Substitutions in a minibinder against a Hyphomonadaceae thioesterase

The target is a thioesterase from Hyphomonadaceae; the sequence shown may be one domain of it.

Target sequence: MASKVTVSELNSFFSEAFPGEGTRPEIVDLEEGMARVRLGYSDRFLRPGGVISGPTQMSLADTATYAAIFTLEGITPYAVTSNLNMNFLNACKAGTVYATAKILKAGKRLIVAEVDIREESMTEPASHAIVTYALPSKPKT

Starting binder sequence: GVLERRRMRFIIDDDDDDDDVDVTVEFNGGRVPLTVSNVNDLPFVFSAAEFFIPGDQFRTVNVNVKRKDGKLVIDVEVRVYDDQ

A model of the two together, with the target as the first chain:
């Protein structure tokens, strides 16, 4: 089964939706119910001690989940984060970071994903997340 | 075991186009400021202006967001473990 959106379409959407400056997440792979997102290195992502900060990883987990939802729903602004549960397992090395989100369940009102986050050289995850998105029951009145 | 647990609740008017929430979560030995952005329209953007974590400790962060009576209610729970 194929994604309802392409990598090019999602990256175009994100560049318009997040017009800020500096390094931003880039969609690098999509499958039905899966998105892989790449965050290029920037010193602004570091915490003291020279590793990628927890907040950076949390934002990447949420972004990757949002992208994975579009593979099932198409580009729609209706899904919103309801819960983010992060487990920080290993220090995330300074470098390029990948987040791989996989949809576990796409229900009528809730979509649940898991996310693996690691720097490109790591053989174990830096963090793992369970992310829940809510779908509004009536998107317009 | 669990060395520290902190819970915080933030309530934001849902009619504000700028949905940034600056929170400070205090841990044993420091503070961790956390900004939650774009809670209404787009994926969350989490950022920290300044960040201090004592040592390399396993930790869990849970963020729960719900909408009630025209407001966003954001609950943050942070747990720090001593993995011995």
């Amino acid at each position: 089964m194929a994604s309802k959106v392409t990598v090019s379409e999602l990256n175009s959407f994100f560049s318009e939706a997040f017009p800020g400056e500096g390094t931003r997440p880039e969609i690098v792979d999509l499958e039905e119910g899966m998105a892989r997102v790449r965050l290029g290195y920037s010193d602004r992502f570091l915490r003291p001690g020279g590793v990628i900060s927890g907040p950076t990883q949390m934002s990447l987990a949420d972004t990757a989940t949002y992208a994975a939802i579009f593979t099932l729903e198409g580009i729609t602004p209706y899904a919103v984060t309801s819960n983010l549960n992060m487990n920080f397992l290993n220090a995330c090395k300074a470098g390029t970071v990948y987040a791989t989100a996989k949809i576990l369940k796409a229900g009528k009102r809730l979509i649940v994903a898991e996310v693996d986050i690691r720097e490109e050289s790591m053989t174990e995850p830096a963090s793992h997340a369970i992310v829940t998105y809510a779908l509004p029951s009536k998107p317009k009145t | 075991g669990v060395l520290e647990r902190r819970r915080m609740r933030f309530i934001i008017d849902d009619d504000d186009d700028d949905d940034d929430v600056d929170v400070t979560v205090e841990f044993n030995g420091g503070r961790v400021p956390l900004t939650v952005s774009n809670v209404n329209d787009l994926p969350f953007v989490f950022s920290a202006a300044e960040f201090f974590i004592p040592g390399d400790q396993f930790r869990t962060v849970n963020v729960n967001v719900k909408r009630k009576d025209g407001k966003l209610v954001i609950d943050v729970e942070v747990r720090v473990y001593d993995d011995q």

Every structure and every outcome below is a computed prediction; none was measured in an assay.

1. Is the mutant with glutamine in place of Pro43, serine in place of Thr60 and alanine in place of Val61 a stronger binder than the starting design? Yes, much stronger by prediction, and it becomes the parent. The starting design has no reliable modelled placement on the target, so there are no old contacts to compare. In the mutant, Gln43 on helix 1 rests against the target's Phe18. On strand 4, Ser60 lightly touches the target's Met86, Asn87 and Phe88, while Ala61 sits against Met58 and pairs backbone to backbone with Met86. A small side chain at 61 probably suits a strand lying this close to the target, but the three substitutions came together and none can be credited alone.

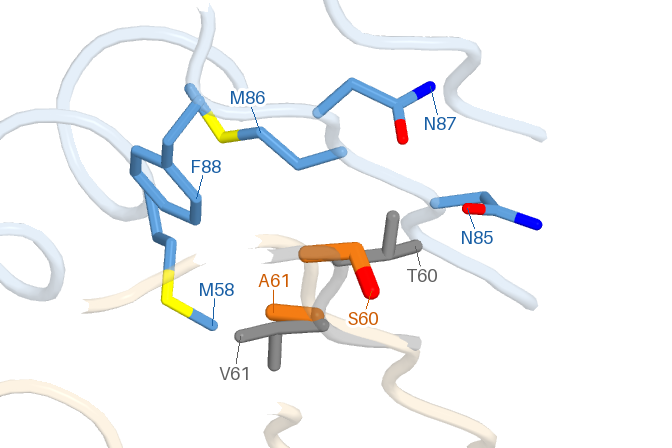
Close-up of alanine in place of Val61 and serine in place of Thr60, with the target's Met58, Asn85, Met86, Asn87 and Phe88; the old side chains are gray, the new ones orange and the target's residues blue. These views use one predicted model apiece and draw its polar contacts as dashes; the description keeps to bonds found in a majority of the models.

2. Is the mutant with valine in place of Asp56 and tyrosine in place of Phe58 predicted to bind the target more strongly? No, it appears to bind far more weakly, and the parent stays. In the parent, Asp56, in a loop, forms a salt bridge with the target's Arg47, and Phe58, on strand 4, lies against Gly54, Pro55, Met58 and Phe88. The mutant has no dependable placement, so neither set of contacts can be counted on. Valine carries no charge to pair with Arg47, which may be part of the loss.

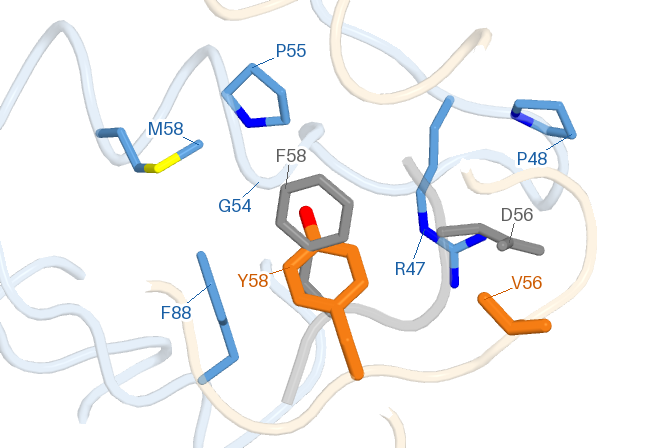
Close-up of tyrosine in place of Phe58 and valine in place of Asp56, with the target's Arg47, Pro48, Gly54, Pro55, Met58 and Phe88.

3. What verdict would you give tyrosine in place of Phe58 together with isoleucine in place of Asp83? Strongly unfavourable; predicted binding drops a long way, and the parent is kept. Phe58 again gives up a modelled position against the target's Gly54, Pro55, Met58 and Phe88, and nothing trustworthy replaces it. Asp83, in a loop near the binder's end, has no lasting contact with the target to lose. The contacts do not show which substitution does the damage.

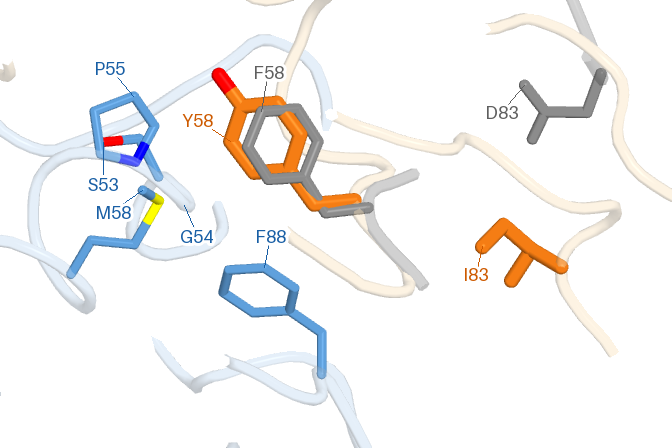
Close-up of tyrosine in place of Phe58, from the mutant that also has isoleucine in place of Asp83, with the target's Ser53, Gly54, Pro55, Met58 and Phe88.

4. Could valine in place of Arg59 and valine in place of Leu72 cost the binder some of its grip on the target? Yes, the predicted grip loosens, and the parent stands. Residue 59, on strand 4, keeps its backbone pairing with the target's Phe88, and the new valine also rests against that ring. Residue 72, on strand 5, has no steady contact before or after. The whole binder shifts, however: Ala61 leaves Met58 and Val65 leaves Thr81, while Arg67 gains Val80. The lost contacts plausibly outweigh the gains.

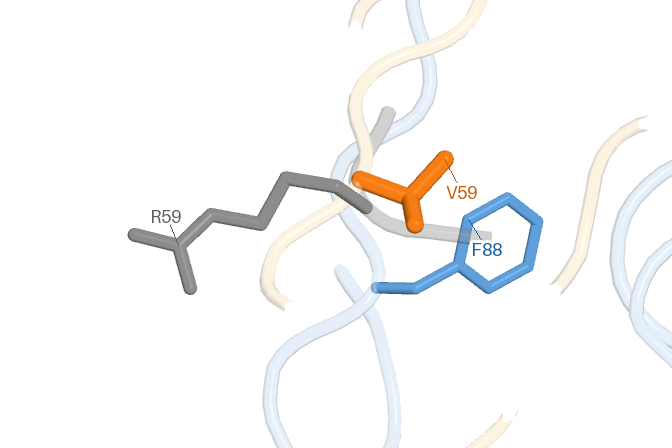
Close-up of valine in place of Arg59, with the target's Phe88.

5. Is the mutant with methionine in place of Phe58, leucine in place of Ala61 and arginine in place of Val63 a stronger binder? No, it is predicted to be a much weaker one, and the parent remains. All three positions are on strand 4. Phe58 covers the target's Gly54, Pro55, Met58 and Phe88; Ala61 sits on Met58 and pairs with Met86; Val63 pairs with Leu84, rests on it, and makes a backbone hydrogen bond to Asn83. None of this survives in a reliable model. Arginine puts a long, charged side chain where a compact nonpolar one met Leu84, a likely but unisolated problem.

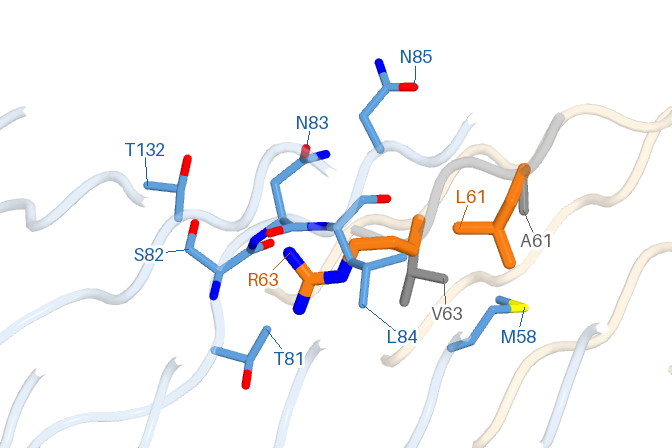
Close-up of arginine in place of Val63 and leucine in place of Ala61, laid onto the earlier design's pose, with the target's Met58, Thr81, Ser82, Asn83, Leu84, Asn85 and Thr132.

6. Is the mutant with glutamate in place of Asp56, aspartate in place of Arg59 and alanine in place of Val65 predicted to bind more strongly? No, it appears to bind far more weakly, so the parent is unchanged. The parent has Asp56 bridged to the target's Arg47, Arg59 paired through its backbone with Phe88, and Val65 lying on Thr81 and Ser82 while pairing with Ser82. The mutant has no dependable placement. Glutamate keeps the negative charge at 56, so charge loss there is not the explanation; the reversal of charge at 59 is one possible cause.

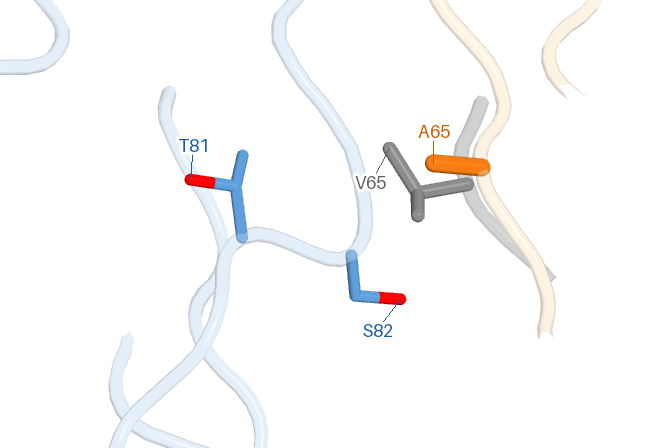
Close-up of alanine in place of Val65, laid onto the earlier design's pose, with the target's Thr81 and Ser82.

7. What verdict would you give aspartate at three places at once, replacing Asn40, Glu50 and Arg59? Strongly unfavourable; predicted binding falls sharply, and the parent carries on. Asn40, in a loop, has no steady contact to lose. Glu50, on helix 1, rests against the target's Pro55, and Arg59 pairs through its backbone with Phe88; neither contact is reliably modelled in the mutant. Together the substitutions make the binder more negative, which may hurt, though no single one can be blamed.

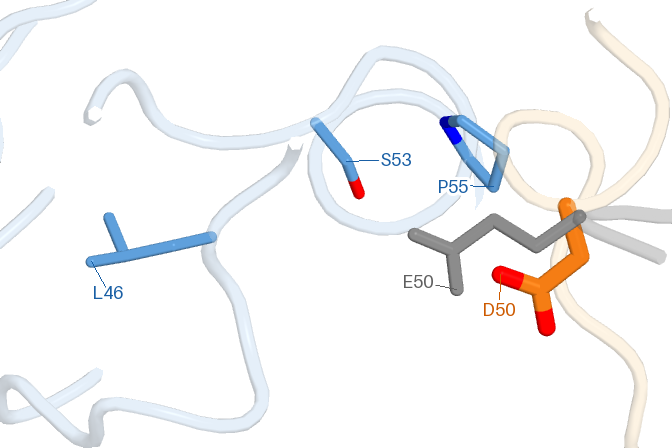
Close-up of aspartate in place of Glu50, laid onto the earlier design's pose, with the target's Leu46, Ser53 and Pro55.

8. Could proline in place of Asp56, tyrosine in place of Phe58 and aspartate in place of Asn64 cost the binder some of its grip? Yes, the predicted grip loosens, and the parent is retained. Pro56 swaps the salt bridge with the target's Arg47 for contact with Val51 and Ala91. Tyr58 only grazes Phe88, where Phe58 had covered four residues, and Asp64 loses the hydrogen bond to Asn83. Nearby, Ile53 gains Met58 and Phe88, and Pro54 makes a backbone hydrogen bond to Arg47. Proline's lack of charge probably matters, since it cannot replace the salt bridge.

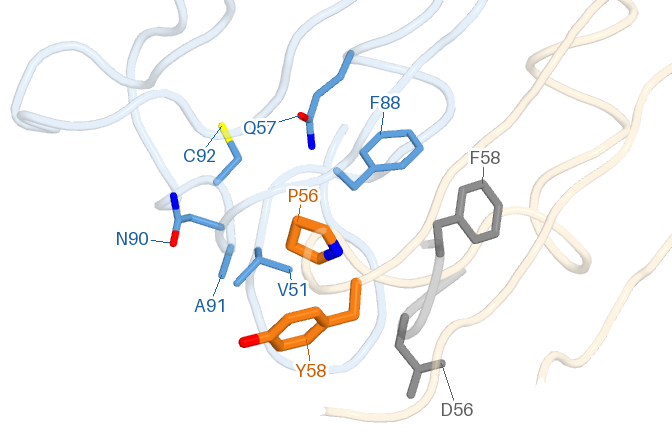
Close-up of proline in place of Asp56 and tyrosine in place of Phe58, with the old binder laid onto the new pose and the target's Val51, Gln57, Phe88, Asn90, Ala91 and Cys92.

9. Is the mutant with tyrosine in place of Gln43, leucine in place of Ser60 and threonine in place of Val63 a stronger binder? No, the prediction is a much weaker one, and the parent holds. Gln43 rests on the target's Phe18, Ser60 lightly touches Met86, Asn87 and Phe88, and Val63 pairs with Leu84 and lies against it. The mutant keeps no trustworthy version of these contacts. Threonine is more polar than valine, so it is probably a poorer partner for Leu84, but the other two substitutions may matter as much.

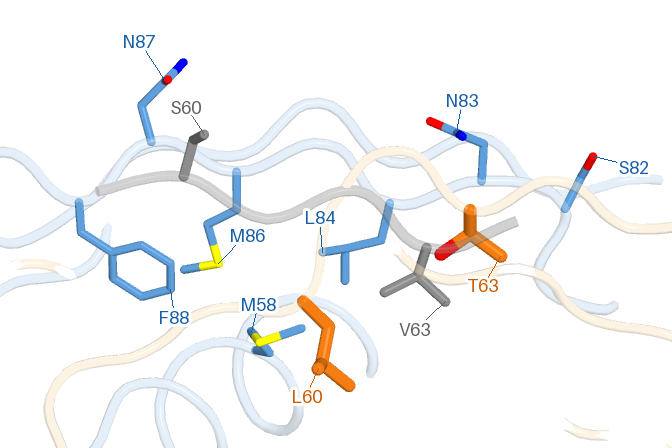
Close-up of threonine in place of Val63 and leucine in place of Ser60, laid onto the earlier design's pose, with the target's Met58, Ser82, Asn83, Leu84, Met86, Asn87 and Phe88.

10. Is the mutant with aspartate in place of Glu50 and valine in place of Arg59 predicted to bind more strongly? No, it appears to bind more weakly, and the parent stays in place. Asp50 loses the contact that Glu50 had with the target's Pro55. Val59 keeps the backbone pairing with Phe88 and adds side-chain contact there. The binder also shifts, and Ile53 takes over from Phe58 against Phe88. Aspartate is shorter than glutamate, which may explain the lost contact in this pose.

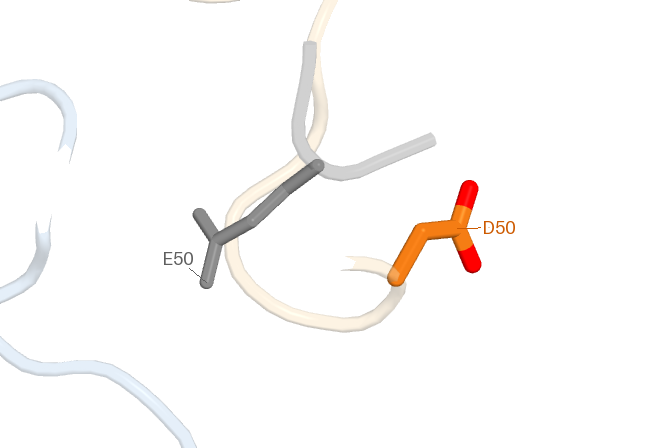
Close-up of aspartate in place of Glu50, with the old binder laid onto the new pose; no target residue is close enough to be drawn.

11. What verdict would you give leucine in place of Gln43, serine in place of Phe46 and glutamate in place of Asp56? Unfavourable; predicted binding goes down, and the parent is kept. All three positions lose their steady contacts: residue 43 with the target's Phe18, residue 46 with Met58 and Ser59, and residue 56 with Arg47. The binder shifts, and Leu42 gains contact with Asp62. Serine is too small and polar to replace the broad nonpolar face of phenylalanine, a likely contributor.

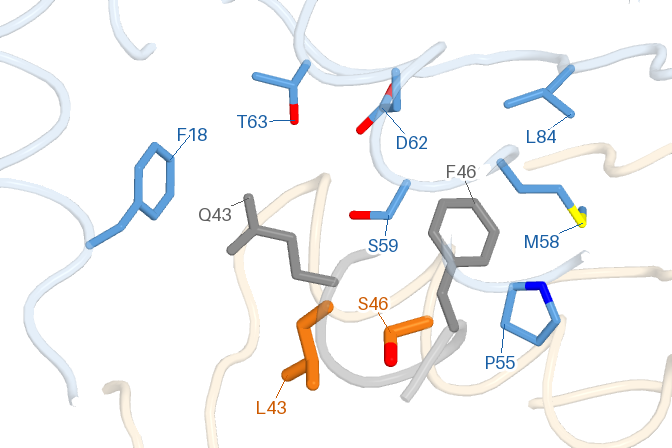
Close-up of serine in place of Phe46 and leucine in place of Gln43, with the target's Phe18, Pro55, Met58, Ser59, Asp62, Thr63 and Leu84.

12. Could valine in place of Asp56 and glutamate in place of Gln57 cost the binder some of its grip? No, the predicted grip tightens, and this mutant becomes the parent. Val56 now only brushes the target's Arg47, so the old salt bridge is gone. Next door at the start of strand 4, Glu57 forms a new one with the same arginine and rests against it, where Gln57 had made slight contact. Asn40 also gains Phe18. The negative charge has in effect moved by one residue, which plausibly offsets the loss at 56.

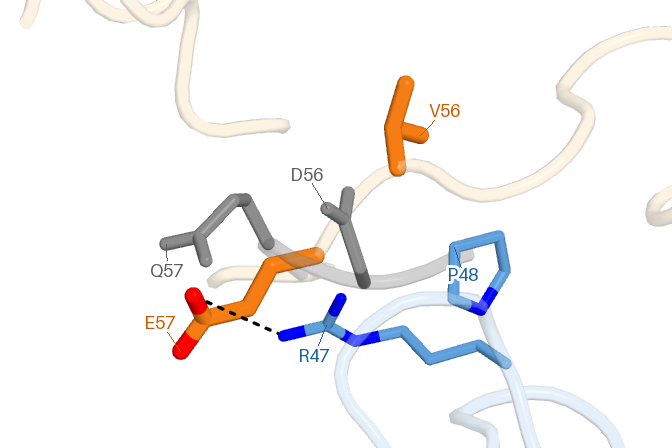
Close-up of valine in place of Asp56 and glutamate in place of Gln57, with the target's Arg47 and Pro48.

13. Is the mutant with tyrosine in place of Phe46, glycine in place of Ala61 and aspartate in place of Asn64 a stronger binder? No, it is predicted to be much weaker, and the parent stands. Phe46 lies on the target's Met58 and Ser59, Ala61 sits on Met58 and pairs with Met86, and Asn64 lightly touches Ser82 and Asn83. The mutant has no reliable placement. Glycine has no side chain to offer Met58, one plausible weakness among the three.

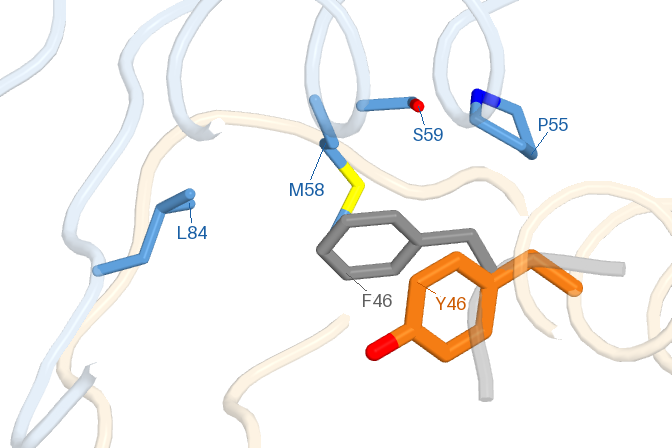
Close-up of tyrosine in place of Phe46, laid onto the earlier design's pose, with the target's Pro55, Met58, Ser59 and Leu84.

14. Is the mutant with glutamate in place of Phe46, isoleucine in place of Glu57 and aspartate in place of Ser60 predicted to bind more strongly? No, it appears to bind far more weakly, and the parent is unchanged. Phe46's contact with the target's Met58 and Ser59, Glu57's salt bridge with Arg47 and Ser60's light touch on Met86, Asn87 and Phe88 all lack a dependable counterpart. Isoleucine cannot pair with Arg47's charge, which probably contributes.

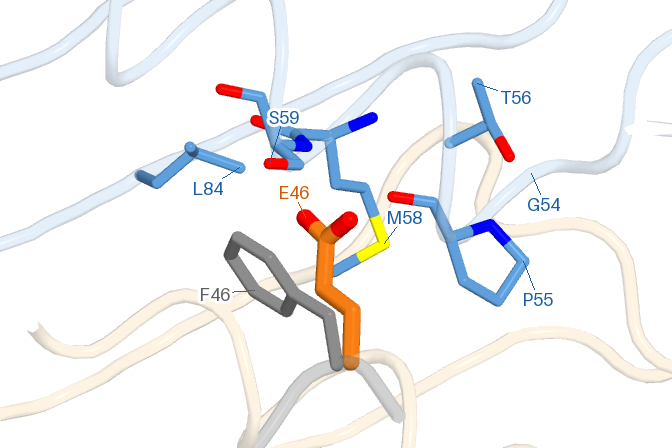
Close-up of glutamate in place of Phe46, laid onto the earlier design's pose, with the target's Gly54, Pro55, Thr56, Met58, Ser59 and Leu84.

15. What verdict would you give phenylalanine in place of Leu42 and alanine in place of Ser60? Strongly unfavourable; predicted binding drops steeply, and the parent remains. Leu42, in the loop before helix 1, rests on the target's Asp62 and Thr81, and Ser60 makes light contact on strand 4. Neither is reliably placed in the mutant. Phenylalanine may be too bulky for the space leucine fills, but the contacts do not settle it.

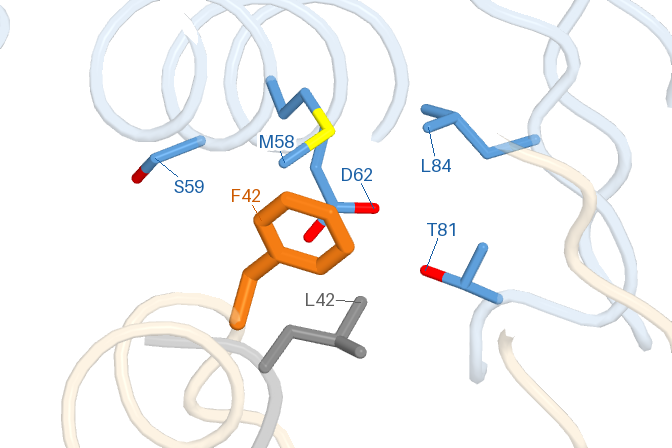
Close-up of phenylalanine in place of Leu42, with the target's Met58, Ser59, Asp62, Thr81 and Leu84.

16. Could serine in place of Asn40, leucine in place of Phe46 and leucine in place of Asn64 cost the binder some of its grip? Yes, the predicted grip loosens, and the parent is retained. Leu46 still lies against the target's Met58 and Ser59, and Leu64 touches Ser82 and Asn83 as lightly as asparagine did. Ser40 loses Phe18, perhaps because it is shorter than asparagine. Asn62 also loses its hydrogen bond to Asn83, while Gln43 gains one to Asp62.

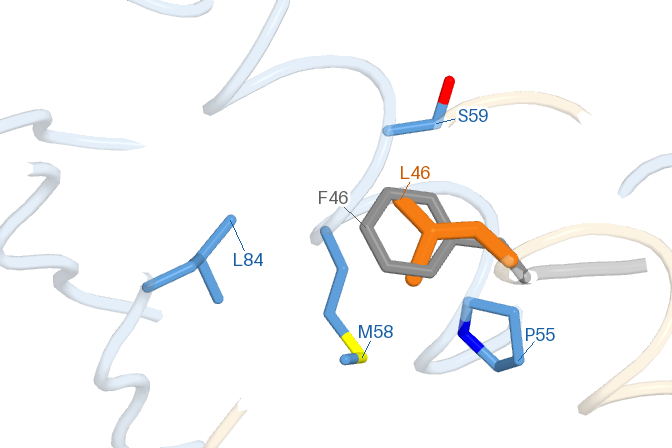
Close-up of leucine in place of Phe46, with the target's Pro55, Met58, Ser59 and Leu84.

17. Is the mutant with histidine in place of Phe58 and leucine in place of Val65 a stronger binder? No, the model makes it much weaker, and the parent holds. His58 pairs through its backbone with the target's Phe88 but loses the side-chain contact with Gly54, Pro55, Met58 and Phe88. Leu65 keeps Thr81 and the backbone pairing with Ser82, but no longer rests on Ser82. Asn40 leaves Phe18 and Val63 leaves Leu84. Histidine is more polar than phenylalanine and probably suits this nonpolar patch less well.

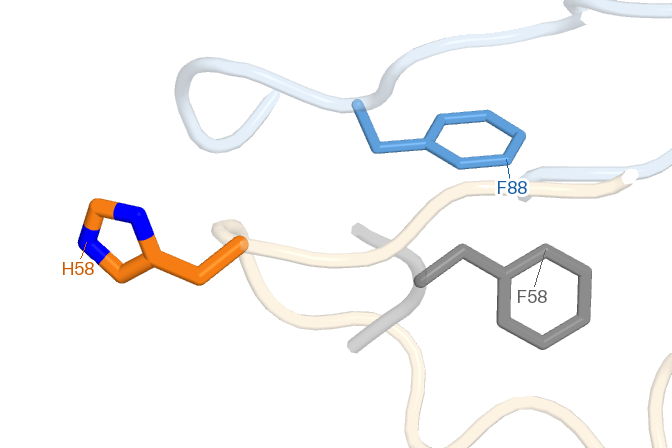
Close-up of histidine in place of Phe58, with the old binder laid onto the new pose and the target's Phe88.

18. Is the mutant with leucine in place of Ala49, aspartate in place of Glu50 and tyrosine in place of Phe58 predicted to bind more strongly? Yes, it appears to bind far more strongly, and it becomes the parent. On helix 1, Leu49 gains contact with the target's Met58, which Ala49 did not reach, and Asp50 still rests on Pro55. Tyr58 covers the same four residues as Phe58: Gly54, Pro55, Met58 and Phe88. Only Asn40's contact with Phe18 is lost. Leucine's larger nonpolar side chain is a reasonable source of the gain, though the three substitutions were not separated.

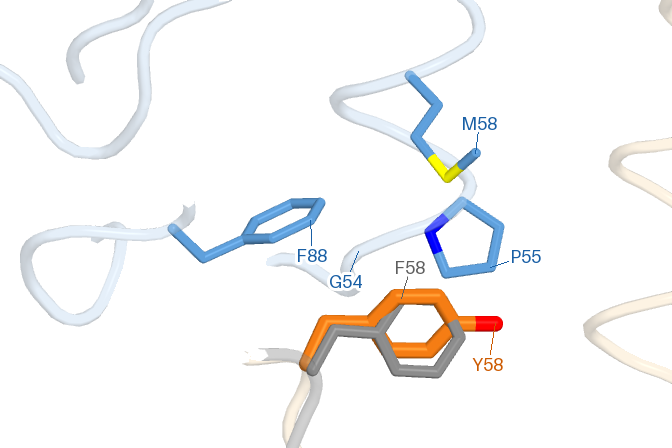
Close-up of tyrosine in place of Phe58, with the target's Gly54, Pro55, Met58 and Phe88.

19. What verdict would you give methionine in place of Leu42, arginine in place of Leu49 and isoleucine in place of Val63? Strongly unfavourable; predicted binding falls far, and the parent stays. Leu42 rests on the target's Thr81, Leu49 on Met58, and Val63 pairs with Leu84 and makes a backbone hydrogen bond to Asn83. The mutant has no dependable placement. Arginine brings a charge to the spot where leucine met Met58, a likely but unproven cause.

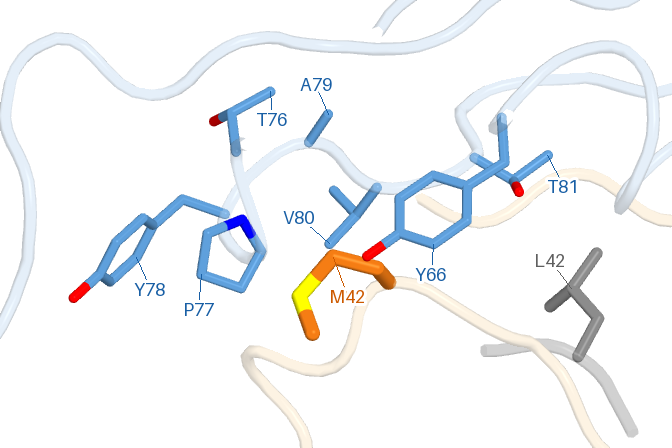
Close-up of methionine in place of Leu42, laid onto the earlier design's pose, with the target's Tyr66, Thr76, Pro77, Tyr78, Ala79, Val80 and Thr81.

The overall best is the mutant from paragraph 18, predicted to bind far more strongly than the starting design.

Final binder sequence: GVLERRRMRFIIDDDDDDDDVDVTVEFNGGRVPLTVSNVNDLQFVFSALDFFIPGVEYRSANVNVKRKDGKLVIDVEVRVYDDQ

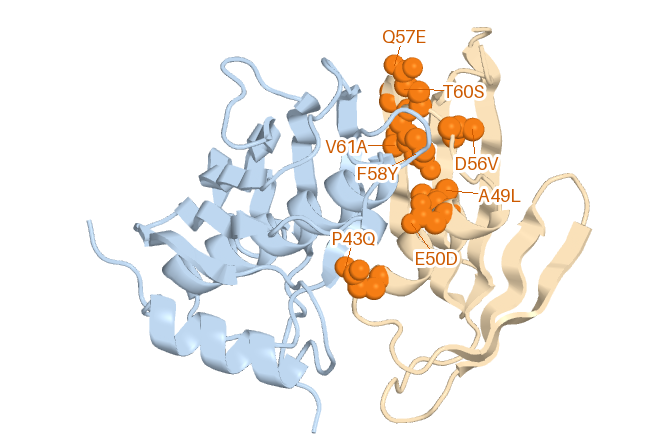
The whole final complex, with the target pale blue, the binder pale orange, and the side chains that differ from the start shown as orange spheres.

What does this target want from a binder? The predictions favor a nonpolar helix face against the target's Met58. Phe46 and Leu49 supply it, with Leu42 beside them on Thr81. Serine, tyrosine, glutamate and leucine at 46 all came in weaker mutants, as did arginine at 49, always with other substitutions.

Strand 4 calls for an aromatic residue at 58, over Gly54, Pro55, Met58 and Phe88. Tyrosine there depends on its surroundings: it appeared in three weaker mutants before joining the best one. Methionine and histidine appeared only in weaker ones. Along the same strand, the predictions favor small Ala61 and compact, nonpolar Val63 and Val65, whose backbones pair with Met86, Leu84 and Ser82. Every replacement tried at these three after the first mutant came with a loss, larger and smaller side chains alike.

Arg47 wants a negative partner. Glu57 serves in the final design, and Asp56 did so earlier; valine at 56 is tolerated when Glu57 is present. At 59, arginine is the safer choice, since both valine and aspartate came with losses, though never alone. Aspartate at 50 gave mixed results and works in the final setting.

The things to avoid, then, are charge against Met58, an unpaired Arg47, and changes of size or polarity along the pairing strand. Because nearly every substitution arrived in company, these are leanings to test one at a time, not settled rules.